# Editing a nanobody against a thiol-disulfide isomerase

The surface covered by this nanobody combines an exposed β-strand, a neighboring helix and nearby loops, with acidic side chains bordering a hydrophobic patch. It belongs to a thiol-disulfide isomerase from Cyanophyceae. Every structure and binding outcome here is computed, and none comes from an assay.

Target sequence: MSIFDRKSQPPSSHQSPNQEVLDYLAKQEMETYVLRLYVASNSLRSMRAIQRIQKLCEERLPGRYELEIVDIYQDPERLEQDQVFAVPTLIKQLPPPLQRLIGDMTDMDKLISCLDI

Starting nanobody: DVQLVESGGGLVQPGGSLRLSCAASGRTFNTLAYGWFRQAPGKAREFVVAIKTAGSPSDAVSLEGRFTISRDNAKNTVYLQINSLRPEDTAVYYCASTDRVRADGIIYAEDVVYWGQGTLVTVSS

Modelled complex:
Amino acid sequence: MSIFDRKSQPPSSHQSPNQEVLDYLAKQEMETYVLRLYVASNSLRSMRAIQRIQKLCEERLPGRYELEIVDIYQDPERLEQDQVFAVPTLIKQLPPPLQRLIGDMTDMDKLISCLDI
Amino acid sequence: DVQLVESGGGLVQPGGSLRLSCAASGRTFNTLAYGWFRQAPGKAREFVVAIKTAGSPSDAVSLEGRFTISRDNAKNTVYLQINSLRPEDTAVYYCASTDRVRADGIIYAEDVVYWGQGTLVTVSS
Repeated sequence: MSIFDRKSQPPSSHQSPNQEVLDYLAKQEMETYVLRLYVASNSLRSMRAIQRIQKLCEERLPGRYELEIVDIYQDPERLEQDQVFAVPTLIKQLPPPLQRLIGDMTDMDKLISCLDI
Repeated sequence: DVQLVESGGGLVQPGGSLRLSCAASGRTFNTLAYGWFRQAPGKAREFVVAIKTAGSPSDAVSLEGRFTISRDNAKNTVYLQINSLRPEDTAVYYCASTDRVRADGIIYAEDVVYWGQGTLVTVSS
């Protein structure tokens, strides 16, 4: 009796996946990065940081990121809630662990190293 | 808060072109991503085109190449150019903004923070 099942696996075969397929899908979901960038709309430093982080995500995390841009003039209460004391600040919420970077986002090697990307 | 006001809709003939404008008020224009949605009579609202917060027209994602988007941060205005108009393009066109940038470049309706009131485009055959 063969244990190996050679059934074809189209992308939507979730109705009867084996455990190996479920583990693969869970691993892919854990590799999606969830990032939050705190900025001020009246600041050229903040606008440049958005450009740098958006470019970094496209280059290092193609297809694997969600980036929320939190403008302190639109949602000032988020600063206290997330313990953000300066802008620009980048927070990696996922994958664990949570990491924070403060500043202009100008050092790409530091960003890649600190965010483990 | 941001208010979005669309303009430029109207009656056009098939094969024609039309440019829609979306004027945004408020101080947070530069930190948002923008896009256009449309809703034809009896149909669900559907994504047309988006431009990321730090994006350019060349990086924009669109439903079809006939739709192009641009933004002018100095004027707080977003534009939709529609070329080669077809009767099936008849719809109310909505400007939308979001604080969320997704890797696929698409704006999802559940991520929209501000909607405009819409401008009607009618393509008569």

Numbering runs sequentially along each chain rather than following an antibody scheme. Each trial edits the current lead, the best binder so far, within its binding loops, CDR1 to CDR3.

## Trial 1: p.Arg100Lys/p.Val101Ile

In CDR3, Arg100 forms a salt bridge with target Glu66, and Val101 pairs backbones with target Leu67. With these edits, predicted affinity climbs, and the variant becomes the current lead.

Lys100 rests against target Glu68. Ile101 keeps the backbone bond and adds contact with target Leu67 and Ile69, so extra hydrophobic burial may help.

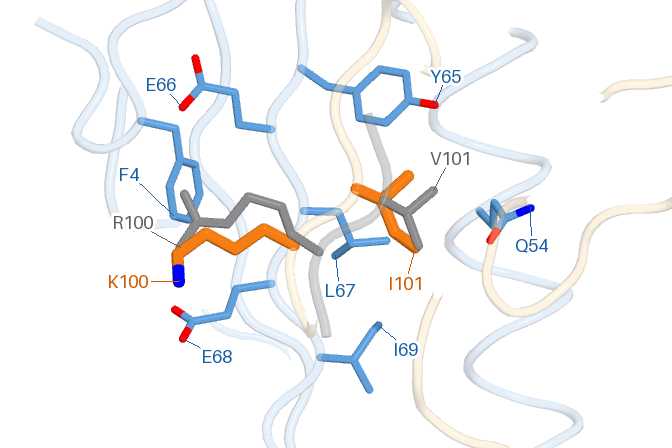
The p.Arg100Lys/p.Val101Ile edits, with old side chains gray, new ones orange and target residues, including Glu66 through Ile69, blue. The close-ups each come from a single predicted structure, whose polar contacts are dashed; a bond that most other predictions lack is treated as absent in the text.

## Trial 2: p.Lys100Met/p.Arg102Ile

Binder Lys100 touches target Glu68, while Arg102 pairs with target Glu66. With both replaced, the modelled binder appears to bind far less tightly.

No reliable pose emerges. Removing two positive charges beside an acidic strand is a plausible cause.

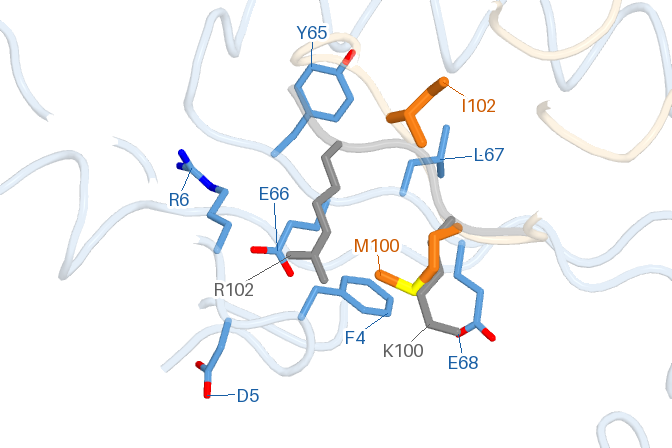
The p.Lys100Met/p.Arg102Ile variant laid onto the earlier pose, near target Glu66 and Glu68.

## Trial 3: p.Thr28Asn/p.Gly55Leu

CDR1's Thr28 touches target Asp71 and Tyr73 and hydrogen-bonds to Gln74; CDR2's Gly55 grazes target Gln54. Against the current lead, the variant is predicted to bind more weakly.

Leu55 reaches target Met47, but Asn28 makes only glancing contact, and binder Thr31 and Lys52 lose hydrogen bonds. Those losses probably outweigh the gain.

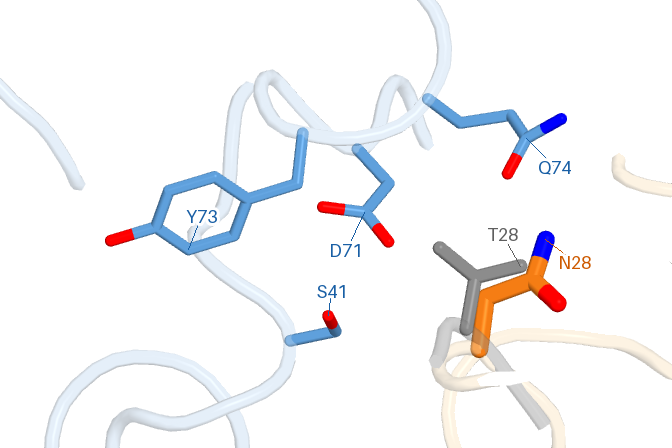
The p.Thr28Asn edit beside target Asp71, Tyr73 and Gln74.

## Trial 4: p.Arg27His/p.Lys52Ala/p.Tyr114Gly

CDR1's Arg27 contacts target Ser41 and Tyr73, CDR2's Lys52 bonds to target Glu58 and Tyr65, and CDR3's Tyr114 brushes target Gln74. Computed binding comes out far weaker than for the current lead.

The pose shifts, and none of the replacements makes firm contact. Losing the Lys52 salt bridge may contribute.

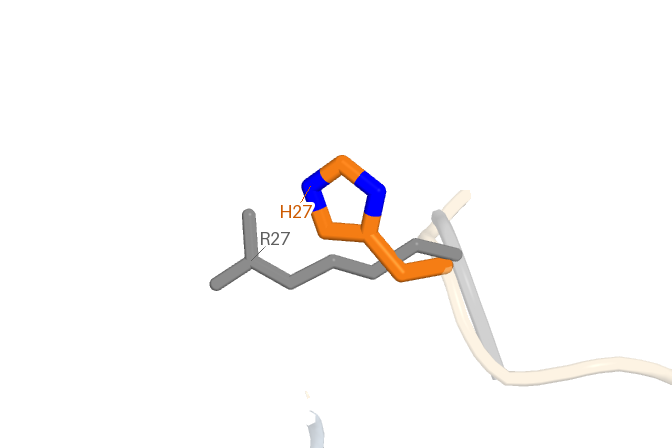
The p.Arg27His edit, with the old binder laid onto the new pose.

## Trial 5: p.Asn30Leu/p.Ala103Leu

CDR1's Asn30 touches target Met47; CDR3's Ala103 sits against target Gly63 and pairs backbones with Tyr65. The edits are predicted to destabilize the complex greatly.

The variant has no dependable pose, so contacts cannot explain the loss.

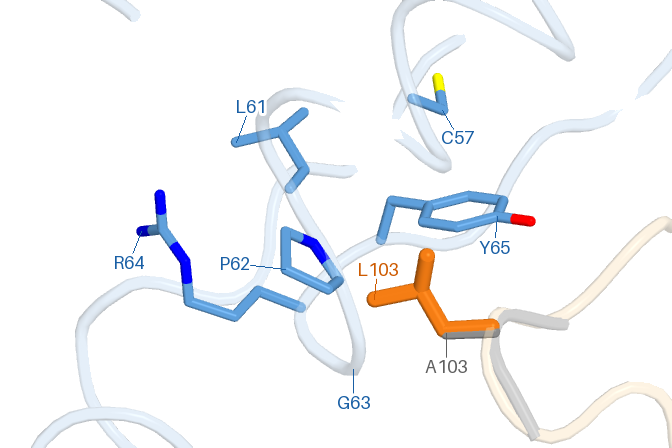
The p.Ala103Leu edit on the earlier pose, near target Gly63 and Tyr65.

## Trial 6: p.Arg27Asn/p.Leu32Phe/p.Thr53Ser/p.Tyr108Ala

Binder Arg27 contacts target Ser41 and Tyr73, Leu32 skims target Gln74, and Thr53 meets target Ile50. Binder Tyr108 has no steady partner. With these edits, expected affinity falls sharply.

The binder cannot be placed with confidence, and blame cannot be divided among edits spanning all three loops.

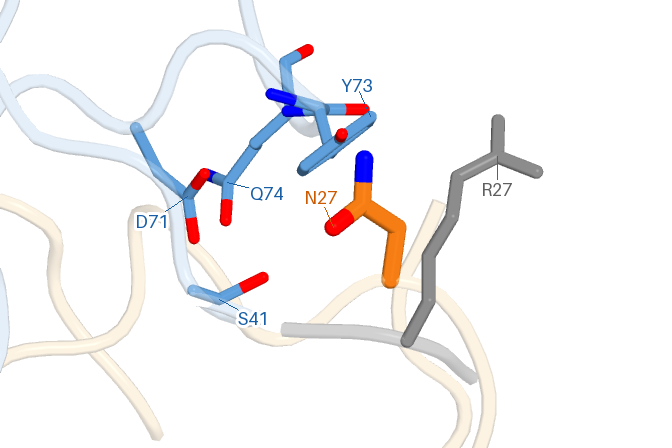
The p.Arg27Asn edit on the earlier pose, near target Ser41 and Tyr73.

## Trial 7: p.Thr31Ile/p.Ala103Arg

CDR1's Thr31 nestles among target Val39, Ser41, Met47, Ile50 and Asp71, while Ala103 holds target Tyr65. With both edited, the binder is predicted to bind about as tightly, and the current lead stays.

In a shifted pose, Ile31 disengages and Arg103 hydrogen-bonds to target Thr32 and Gly63. New contacts from binder Phe29 and Leu32 may help offset the losses.

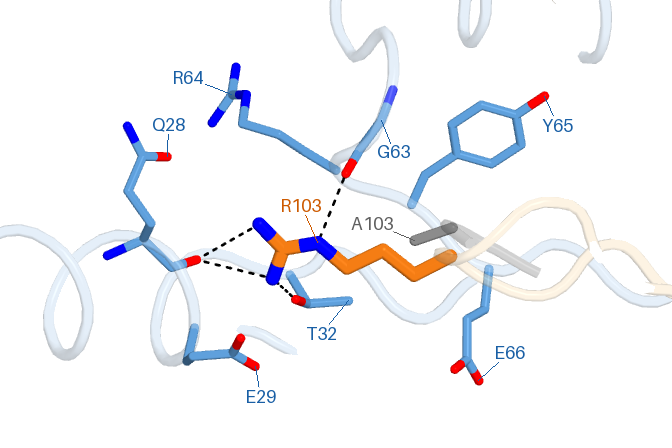
The p.Ala103Arg edit near target Thr32 and Gly63, with the old binder on the new pose.

## Trial 8: p.Lys100Arg/p.Arg102Thr

Binder Lys100 lies against target Glu68, and Arg102 forms a salt bridge with target Glu66. Compared with the current lead, this variant is predicted to bind far more weakly.

No convincing pose appears. Since the starting nanobody docks with Arg100, suspicion falls on losing Arg102, a change shared with trial 2.

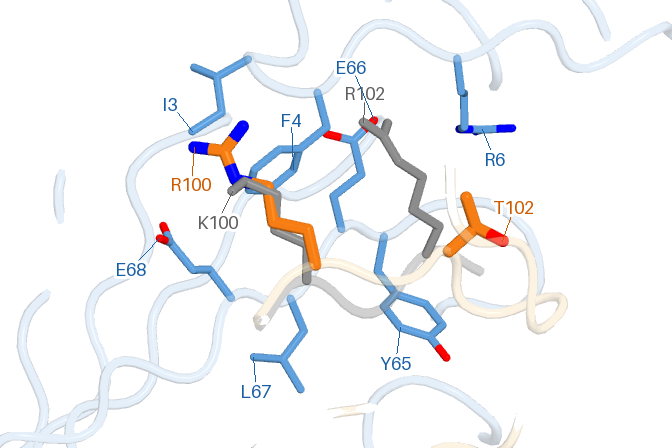
The p.Lys100Arg/p.Arg102Thr variant on the earlier pose, near target Glu66 and Glu68.

## Trial 9: p.Lys52Asp/p.Gly55Glu/p.Asp99Val

Binder Lys52 pairs with target Glu58, and Gly55 grazes target Gln54. CDR3's Asp99 bonds to target Ile69's backbone, close to the like-charged Glu68. Modelled binding comes out much weaker.

The pose is unresolved. Two new acids near target Glu58 plausibly turn attraction into repulsion.

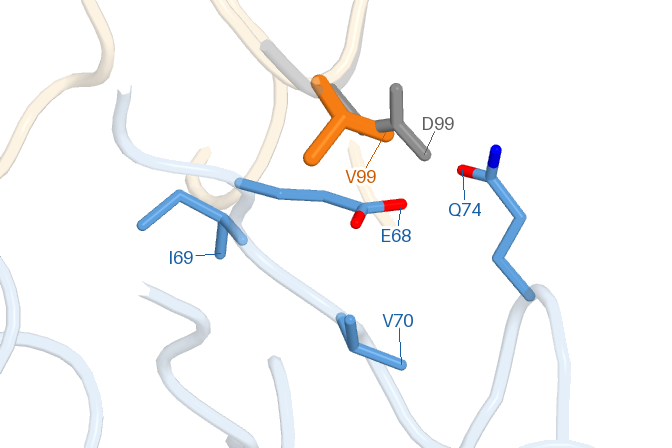
The p.Asp99Val edit on the earlier pose, beside target Glu68 and Ile69.

## Trial 10: p.Asp99Tyr/p.Ile101Val/p.Tyr114Thr

Binder Asp99 sits near target Glu68, Ile101 touches target Leu67 and Ile69, and Tyr114 brushes target Gln74. The edits stabilize the predicted complex and are carried forward.

Tyr99 lies against target Glu68 and Gln74 and hydrogen-bonds to Asp75. Both Tyr99 and Val101 keep their backbone bonds, while Thr114 makes no lasting contact. In this pose, trading repulsion for aromatic packing probably helps.

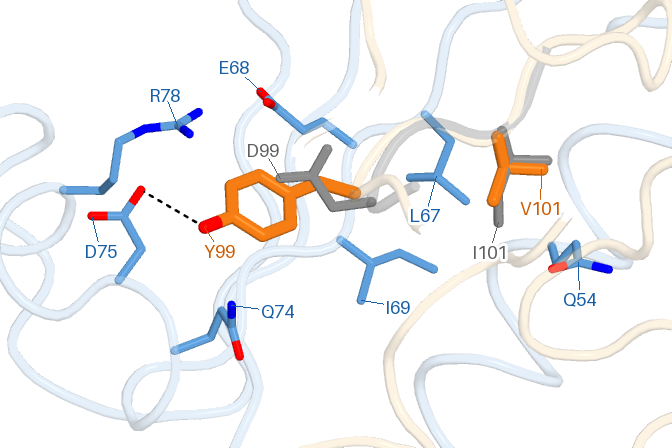
The p.Asp99Tyr/p.Ile101Val edits near target Leu67, Glu68, Gln74 and Asp75.

## Trial 11: p.Ala54Val/p.Lys100Arg/p.Ala103Pro

CDR2's Ala54 contacts target Gln51 and Gln54, Lys100 now pairs with target Glu66, and Ala103 bonds to target Tyr65. Where these edits are made, predicted affinity drops steeply.

Val54 and Arg100 retain their partners, but binder positions 101 and 103 lose their backbone bonds. Proline, rigid and lacking an amide hydrogen, likely disrupts the strand pairing.

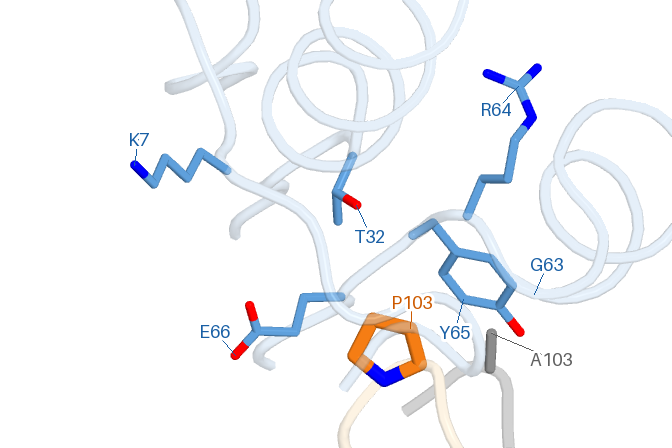
The p.Ala103Pro edit beside target Tyr65 and Glu66.

## Trial 12: p.Phe29Asp/p.Asn30Leu/p.Leu32Gln/p.Ala54Val

Binder Phe29 and Leu32 have no steady partners; Asn30 touches target Met47, and Ala54 meets target Gln51 and Gln54. With these edits, the modelled binder appears to bind more tightly and becomes the current lead.

The pose shifts. Asp29 and Leu30 meet target Met47, Gln32 hydrogen-bonds to target Gln54 and touches Ile69, and Val54 rests on target Gln54 and Glu58. A better fit along the helix may explain the joint gain.

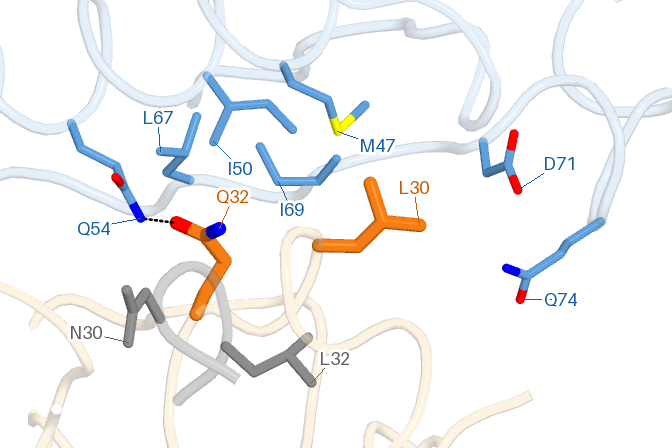
The p.Asn30Leu/p.Leu32Gln edits near target Met47, Gln54 and Ile69, with the old binder on the new pose.

## Trial 13: p.Gln32Glu/p.Val101Leu

Binder Gln32 engages target Gln54 and Ile69; Val101 touches target Tyr65 and bonds to Leu67. Set against the current lead, the variant is expected to bind far more weakly.

Glu32 keeps its hydrogen bond, but Leu101 only skims the strand, and the backbone bonds from binder positions 101 and 103 disappear. Leucine may suit this pairing less than β-branched valine or isoleucine, though the added charge could also matter.

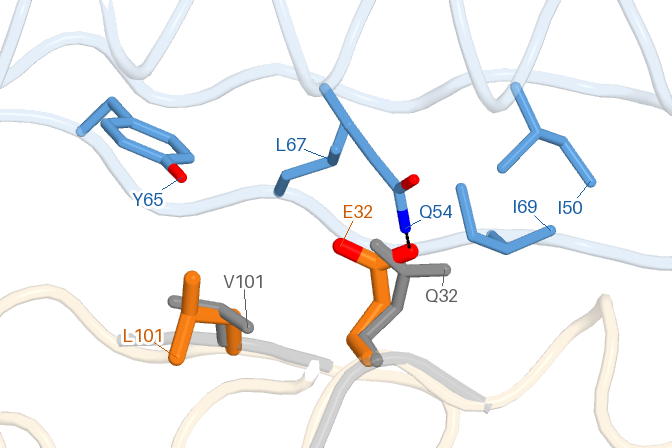
The p.Gln32Glu/p.Val101Leu edits near target Gln54, Tyr65 and Leu67.

## Trial 14: p.Asp29Asn/p.Gly55Ala/p.Tyr99Asp/p.Ile106Val

Binder Asp29 touches target Met47, Gly55 grazes target Glu58, and Tyr99 engages target Ile69 and Gln74. CDR3's Ile106 lacks a steady partner. Computed binding comes out about equal, so the current lead stays.

Asn29 and Ala55 behave like their predecessors, while Asp99 keeps only the backbone bond. New contacts, including Val106 with target Phe4 and binder Ser56 with target Glu58, may compensate.

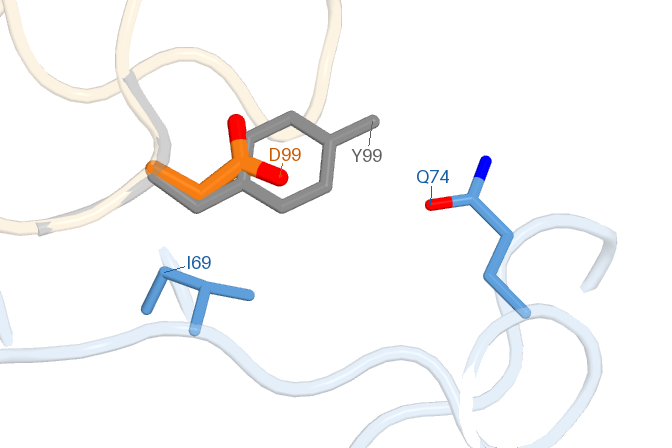
The p.Tyr99Asp edit beside target Ile69 and Gln74.

## Trial 15: p.Ser58Gly/p.Tyr99Phe

CDR2's Ser58 makes no stable contact, while Tyr99 lies against target Ile69 and hydrogen-bonds to Gln74. The edits leave predicted stability essentially unchanged and are not kept.

Gly58 remains unengaged. Phe99 preserves the packing and backbone bond, suggesting that the tyrosine hydroxyl is dispensable.

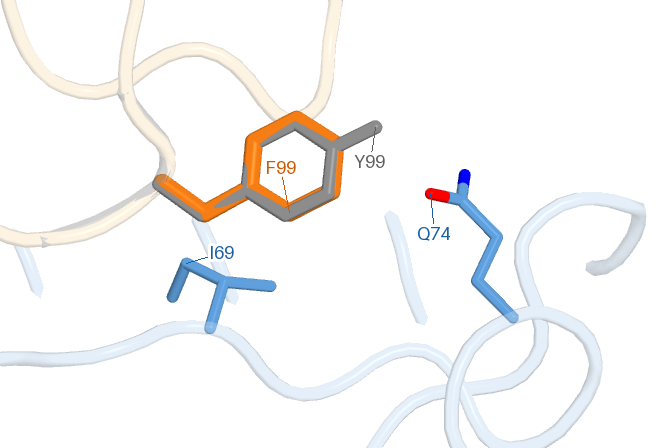
The p.Tyr99Phe edit beside target Ile69 and Gln74.

## Trial 16: p.Asp29Phe/p.Gln32Leu/p.Ser58Asn/p.Tyr99Ser

Binder Asp29 touches target Met47, Gln32 bonds to target Gln54, and Tyr99 covers target Ile69 and Gln74. Binder Ser58 is unengaged. With these edits, predicted affinity slips.

Phe29 and Asn58 find no steady partners, Leu32 only brushes target Gln74, and Ser99 retains just its backbone bond. The pose shifts and earlier CDR1 contacts return, apparently without making up for the losses.

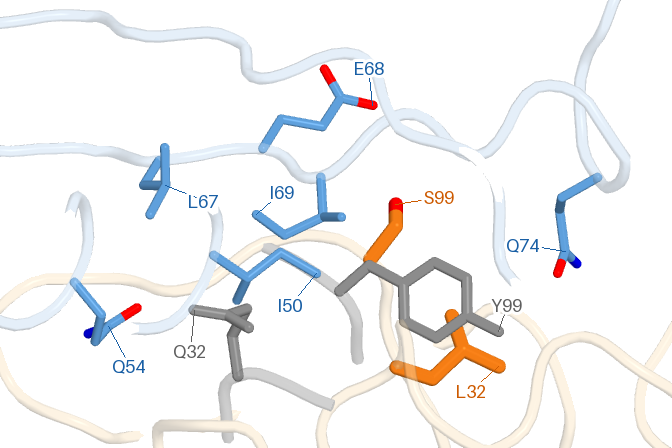
The p.Gln32Leu/p.Tyr99Ser edits near target Gln54, Ile69 and Gln74.

## The final design

The best design is the trial 12 variant, which builds on trials 1 and 10. It differs from the start by p.Phe29Asp/p.Asn30Leu/p.Leu32Gln/p.Ala54Val/p.Asp99Tyr/p.Arg100Lys/p.Tyr114Thr. Its predicted binding is far stronger, and its interface is modelled with confidence.

Final sequence: DVQLVESGGGLVQPGGSLRLSCAASGRTDLTQAYGWFRQAPGKAREFVVAIKTVGSPSDAVSLEGRFTISRDNAKNTVYLQINSLRPEDTAVYYCASTYKVRADGIIYAEDVVTWGQGTLVTVSS

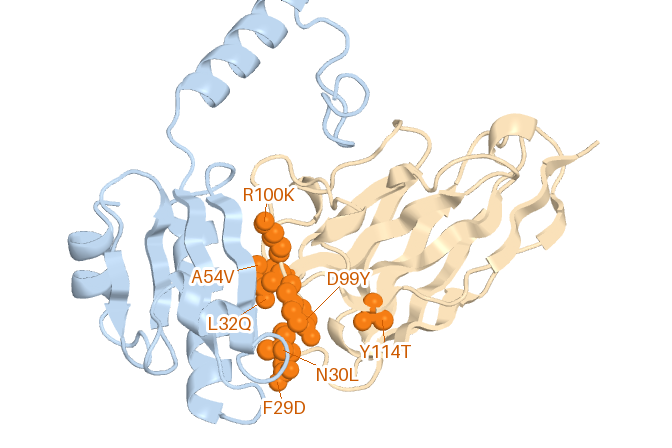
The final complex, with the target pale blue, the binder pale orange and changed side chains as orange spheres.

## What this target wants

The predictions favor a CDR3 whose backbone at positions 99, 101 and 103 pairs with target Ile69, Leu67 and Tyr65. Valine or isoleucine suits binder position 101, and alanine suits 103. An aromatic ring packs well at 99, although one variant holds level without it. Positive side chains at 100 and 102 complement target Glu66 and Glu68.

Along the helix, they favor binder Lys52 opposite target Glu58, a neutral hydrogen-bonding side chain at 32 for target Gln54, and hydrophobic residues at binder positions 30 and 54.

They argue against removing binder Lys52 or Arg102, adding acids at 32 or 55, or placing leucine at 101 or proline or leucine at 103. Because every trial combines edits, each of these preferences remains an inference.